The target is the glycine cleavage H-protein from Ignavigranum ruoffiae.

Target sequence: MKKDKELLYKLIEGKLNRVYLHPDTLAEIGEVEYINLHAAGPVEAGQVVANIEAEKAAIEIPIEKTGAIVKTNASVEAMPQILSLNKADENWLFEFEEA

Starting minibinder sequence: LNVKKFSTLREALRELGRAFLEEYREARRRYGENPETLEEFERIAEEIIERYGAERQRVMEEFKRRSQ

Predicted starting complex, target first:
Amino acid sequence: MKKDKELLYKLIEGKLNRVYLHPDTLAEIGEVEYINLHAAGPVEAGQVVANIEAEKAAIEIPIEKTGAIVKTNASVEAMPQILSLNKADENWLFEFEEA
Amino acid sequence: LNVKKFSTLREALRELGRAFLEEYREARRRYGENPETLEEFERIAEEIIERYGAERQRVMEEFKRRSQ
């Protein structure tokens, strides 16, 4: 199956989503060693919102939808290995409101 | 973490990450799977993240200093 998305969106409430690194992407790139997340604020579709350096690859991740990053997961930037935890309440990248 | 044991930043951070995950998973196993201890797990998890995050920063600064 061809993968064509690097983010997974989970609707929480209204227009608010928690946004995750897609599990297939994580499997492909391996353990994440560095990640920088775009600061909270407005973003446009196509804009890079994450830069990841991992065991097998370095990638830039564009947001697929215009909207606003409401909150970033500061713990993930502090310890990227949190992304290796298979727990949805811990390994999210940011909370996002679609425009 | 003993930074002198590692020849590259990547190797040091990889080992630090392994240690972090081991400690975090143990705390989750011990406290995070029981509603009665969930608040204690959250406090402990926060402390683990802070401590390892600070150590990660220190390791990165040490390797930056060595490369200058």

Every structure and outcome here reflects how a computer model saw the interface, and none was measured at the bench.

Round 1 tried Tyr52Phe in the binder's second helix, and computed binding held level. Both rings rested against the target's Met79, so the tyrosine hydroxyl seemed dispensable in this setting. The starting design remained the baseline.

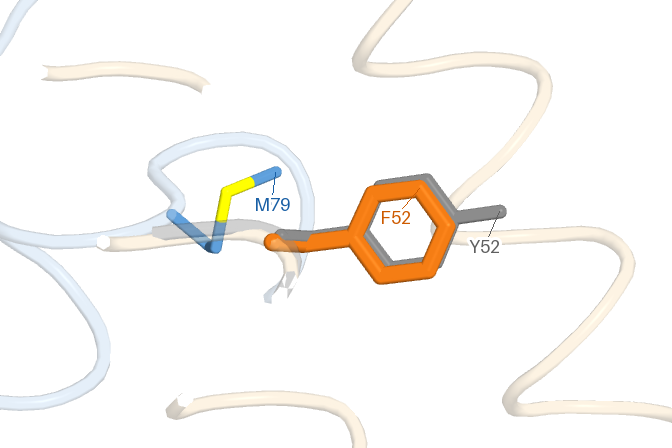
Tyr52Phe beside Met79, with the old side chain in gray, the new one in orange and the target in blue. Here and below, any dashes link polar atoms that lie close in one sampled model; only those that persist from model to model count as bonds in the text.

Round 2 made the swap Arg56Ala, also in the second helix, and the design ranked worse. The arginine had hydrogen-bonded to the backbone of the target's Glu33 and lain against Met79 and Pro80. A methyl group offers neither that reach nor a hydrogen bond donor, but the variant could not be placed reliably on the target, leaving the cause uncertain.

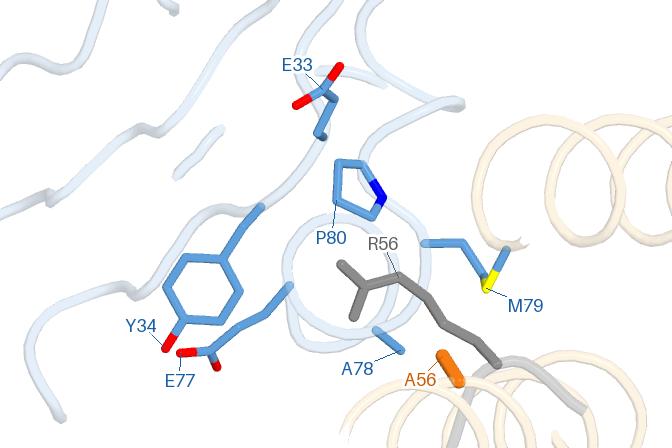
Arg56Ala with target residues including Glu33, Met79 and Pro80.

In round 3, Arg28Pro underperformed in silico. This first-helix arginine had formed a salt bridge with the target's Glu90 while lying against the like-charged Lys87. No dependable binding arrangement emerged for the variant. Proline removes the charge and can distort a helix, and either effect might have contributed.

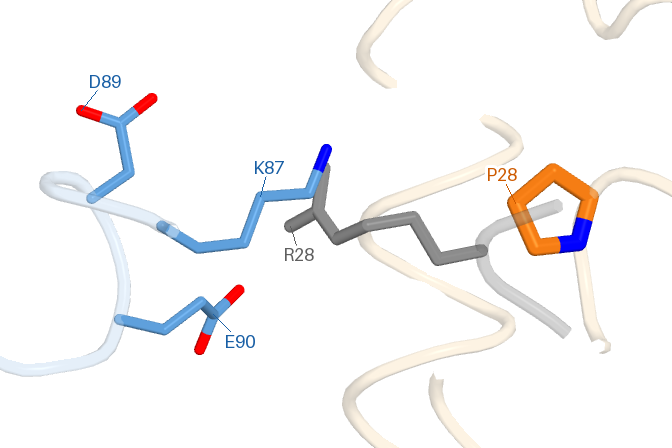
Arg28Pro with the target's Lys87, Asp89 and Glu90.

Round 4 combined Arg14Ile and Gly17Tyr in the first helix, and computed binding went down. Arg14 had paired with the target's Glu33, while Gly17 only grazed Gln81. Losing the charge pair or crowding the surface with a large ring could each have hurt, but the variant's position was too uncertain to say.

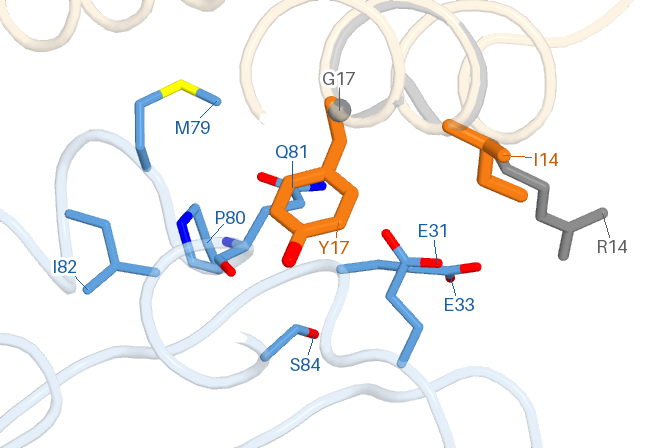
Arg14Ile and Gly17Tyr, laid onto the earlier design's pose, near target residues including Glu33 and Gln81.

Leu13Thr, in round 5, ranked about level with the baseline. Leucine and the smaller, more polar threonine both just brushed the target's Gln81, suggesting that this first-helix position contributed little to the interface.

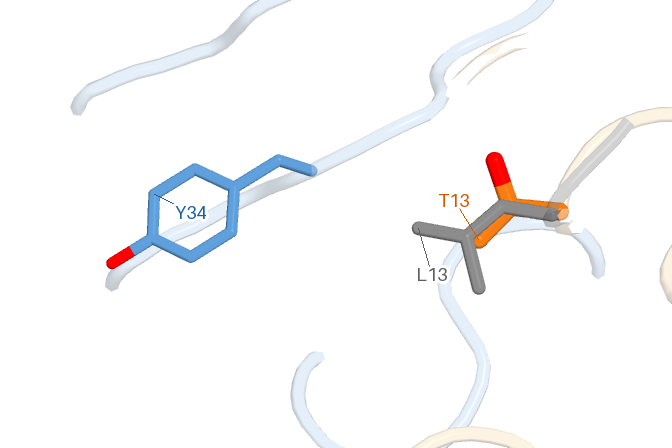
Leu13Thr with the target's Tyr34.

Round 6 paired Arg10Lys with Tyr52Phe and made no appreciable difference in silico. Arg10, in the first helix, had lain against the target's Glu33, formed a salt bridge with it and hydrogen-bonded to the backbone of Glu55. Lysine instead made a salt bridge with Glu55, while Phe52 stayed on Met79. The acidic patch apparently accepted either positive side chain. The baseline was unchanged.

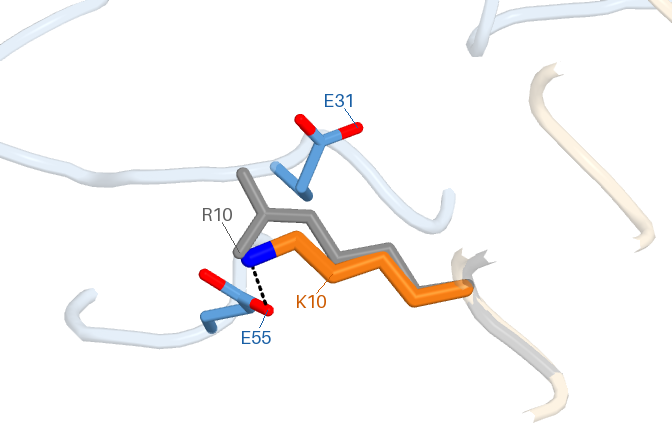
Arg10Lys near the target's Glu31 and Glu55, with the old binder laid onto the new pose.

With Gly53Leu in round 7, computed binding fell. The second-helix glycine had sat at the very edge of contact with the target's Ala78 and Met79. Leucine's long, branched side chain may have been a poor fit there, although the modelled complex was too doubtful to establish a clash.

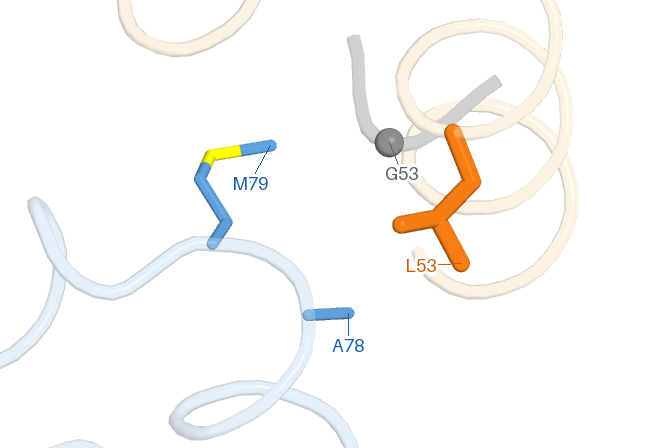
Gly53Leu with the target's Ala78 and Met79.

Round 8 tested Arg56Ser, which ranked much like the baseline and was not adopted. Serine kept no consistent contact with the target, giving up the arginine's interactions with Glu33, Met79 and Pro80. Those interactions were evidently not essential, so their loss alone could not explain the alanine result. The contacts did not reveal why the two small residues differed.

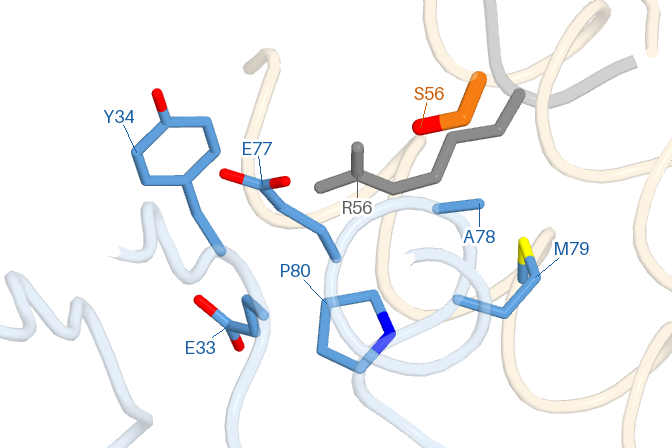
Arg56Ser with target residues including Glu33, Met79 and Pro80.

Round 9 introduced Ala19Glu in the first helix, and the design outperformed the baseline in silico. Neither residue made lasting contact with the target, but the binder's Arg14 gained a salt bridge to the target's Glu55. Any benefit was presumably indirect, perhaps through a small adjustment of the helix. This variant became the baseline.

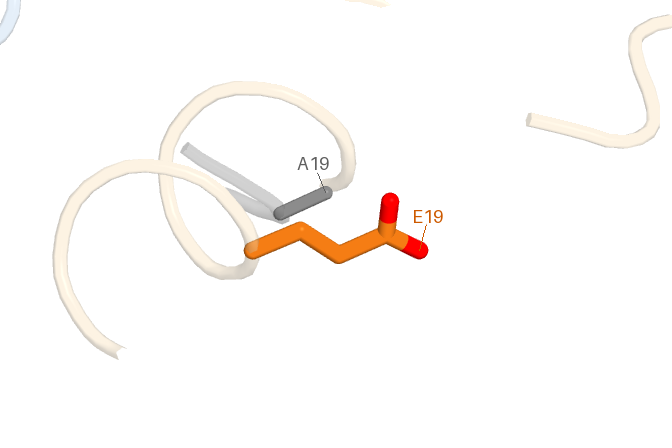
Ala19Glu, with no target residue near enough to be drawn.

In round 10, Leu21Phe and Arg28Glu together ranked worse. At position 21 in the first helix, phenylalanine kept leucine's contacts with the target's Gln81 and Leu85 and also reached Met79 and Ile82. Glu28 still lay against Lys87, but it put a negative charge beside Glu90, where there had been a salt bridge. The binder also lost Arg14's pairing with Glu55 and Arg56's contact with Met79. Charge repulsion was a plausible cause, though the two swaps could not be separated.

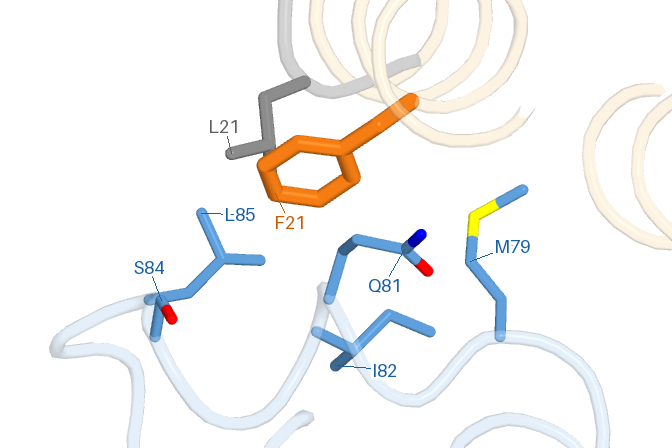
Leu21Phe with target residues including Met79, Gln81, Ile82 and Leu85.

Round 11 joined Arg28Lys with Ile49Leu, and computed binding dropped sharply. Arg28 had bridged to the target's Glu90, and Ile49, in the second helix, had nestled against Ser75 and Ile82. The variant had no trustworthy placement from which to read new contacts. Both swaps preserved chemical class while changing shape, so geometry may have mattered at either site.

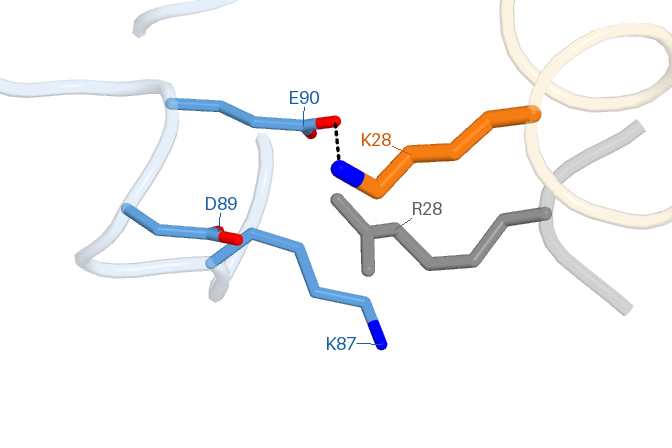
Arg28Lys with the target's Lys87, Asp89 and Glu90.

Tyr24Trp, the first-helix swap of round 12, underperformed in silico. Like tyrosine, tryptophan lay against the target's Leu85 and Glu90 and hydrogen-bonded to Glu90. It also reached Ile82, which the binder's Ile49 stopped touching. The larger ring may have displaced a neighbour's packing instead of adding to it.

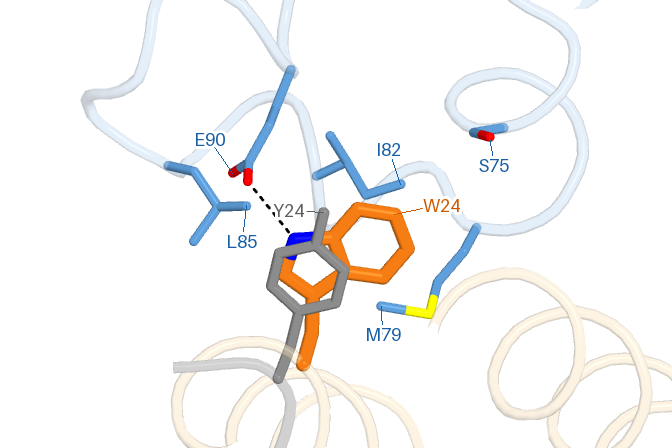
Tyr24Trp with target residues including Ile82, Leu85 and Glu90.

Round 13 placed Glu46Lys and Ile49Pro in the second helix, and computed binding went up. Glu46 had made no regular contact, and lysine only skimmed the target's Ser75. Pro49 kept isoleucine's contact with Ser75 but exchanged Ile82 for Met79.

The surrounding interface shifted too. The binder's Tyr24 gained Met79 and Ile82, and Phe41 settled against Glu90. Meanwhile Phe20 left Gln81 and Ile82, and Arg56 lost its hydrogen bond to the Glu33 backbone. The helices may have found a better seating, though neither swap could be credited alone. Both joined Ala19Glu in the baseline.

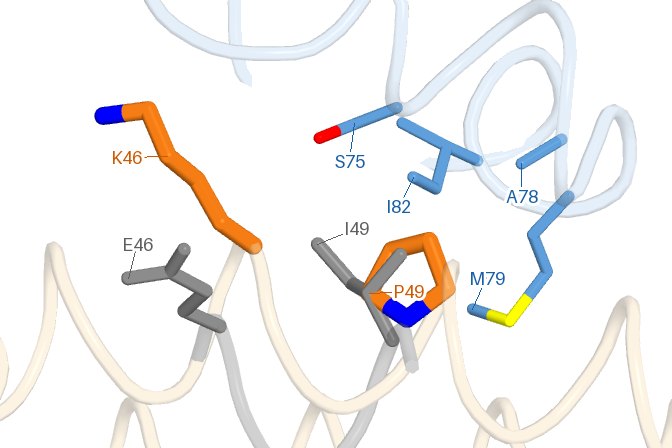
Glu46Lys and Ile49Pro with the target's Ser75, Ala78, Met79 and Ile82.

In round 14, Arg25Glu ranked better and was carried forward. The first-helix arginine had rested on the target's Leu85, which glutamate touched only lightly, so the contacts did not explain the gain. One possibility was that a negative charge better suited the neighbourhood of the binder's Arg28 and the target's Lys87.

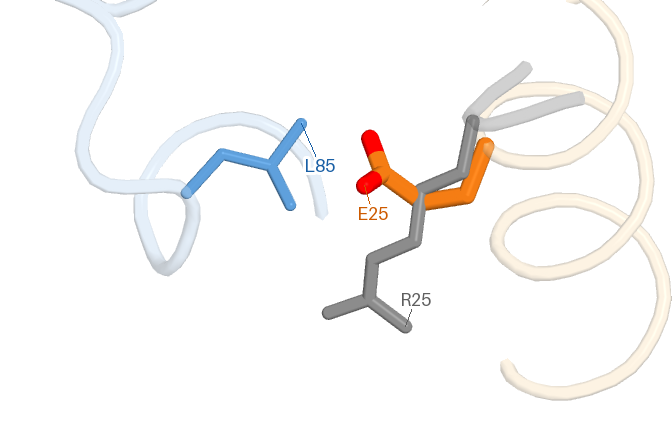
Arg25Glu beside the target's Leu85.

Round 15 tried Ala45Glu in the second helix, and the design ranked far worse. Alanine had scarcely met the target's Ser75. The variant gained a backbone hydrogen bond with Ser75 but brought a negative charge close to Glu90, and the binder's Phe20 and Leu21 both lost contact with Met79. Repulsion and weaker hydrophobic packing probably outweighed the new bond.

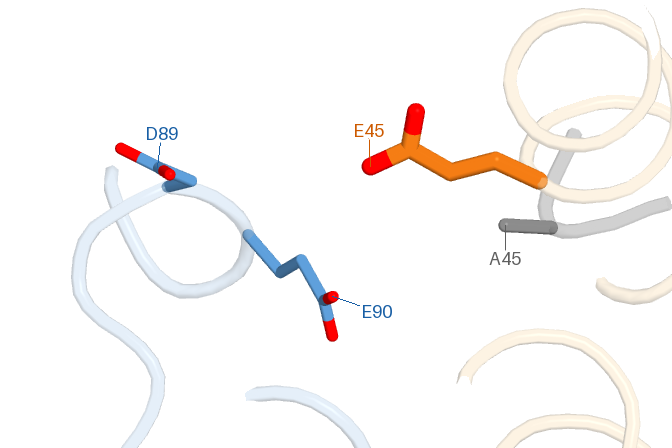
Ala45Glu with the target's Asp89 and Glu90.

Round 16 made the swap Gly53Pro, and computed binding rose. In this baseline the glycine had no persistent target contact, whereas proline sat against the target's Ala78. The binder's Pro49 also gained Ile82, while Leu21 lost Met79. A compact, rigid ring may have fitted where leucine had not, although leucine was tested in an earlier background. The swap was kept.

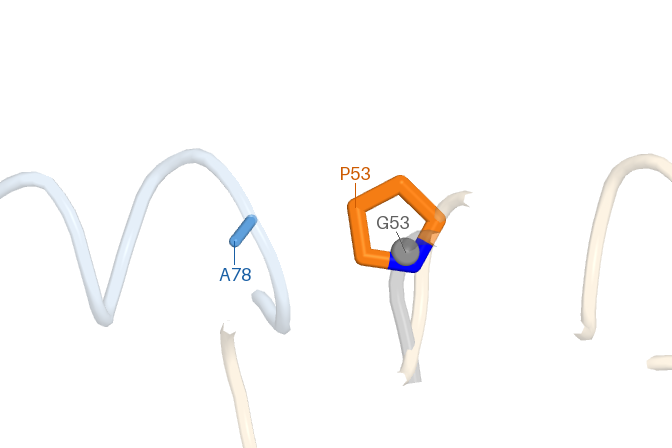
Gly53Pro beside the target's Ala78.

The best design overall thus carried Ala19Glu, Arg25Glu, Glu46Lys, Ile49Pro and Gly53Pro. It ranked far better than the start, and its interface was predicted with confidence.

Final sequence: LNVKKFSTLREALRELGREFLEEYEEARRRYGENPETLEEFERIAKEIPERYPAERQRVMEEFKRRSQ

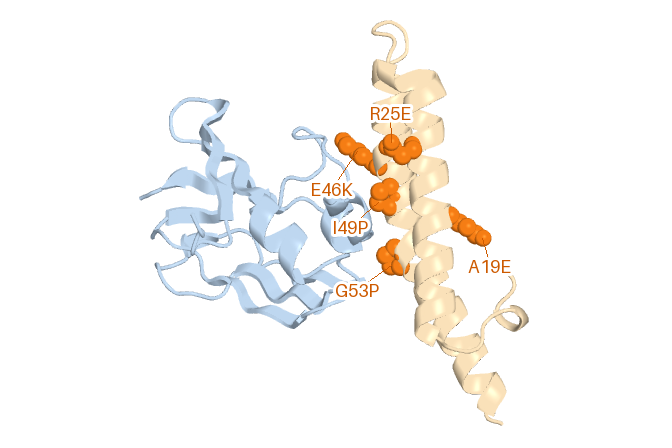
The whole final complex, with the target in pale blue, the binder in pale orange and the side chains that differ from the start as orange spheres.

For this target, the predictions favored a close-fitting hydrophobic surface around Met79, Ile82 and Leu85. The binder's Phe20, Tyr24, Ile48, Pro49 and Tyr52 gathered around Met79, with Tyr24 and Pro49 also covering Ile82, and Leu21, Tyr24 and Glu25 meeting Leu85. Compact prolines suited positions 49 and 53, against the target's Ser75 and Ala78, although Pro49 was never tested alone. Position 52 accepted either tyrosine or phenylalanine early on, and the tyrosine ended up hydrogen-bonded to the target's Gln81.

At the acidic edges, the predictions favored complementary partners: arginine or lysine at binder position 10 for Glu33 or Glu55, and Arg28's salt bridge and Tyr24's hydrogen bond for Glu90, with Phe41 packed alongside. Glutamates at binder positions 19 and 25 helped for less evident reasons. The predictions argued against negative charge near the target's Glu90 and against replacing Arg28, since every variant that did so ranked worse. They also discouraged tryptophan at position 24 and leucine at 53, where fit appeared to matter more than bulk.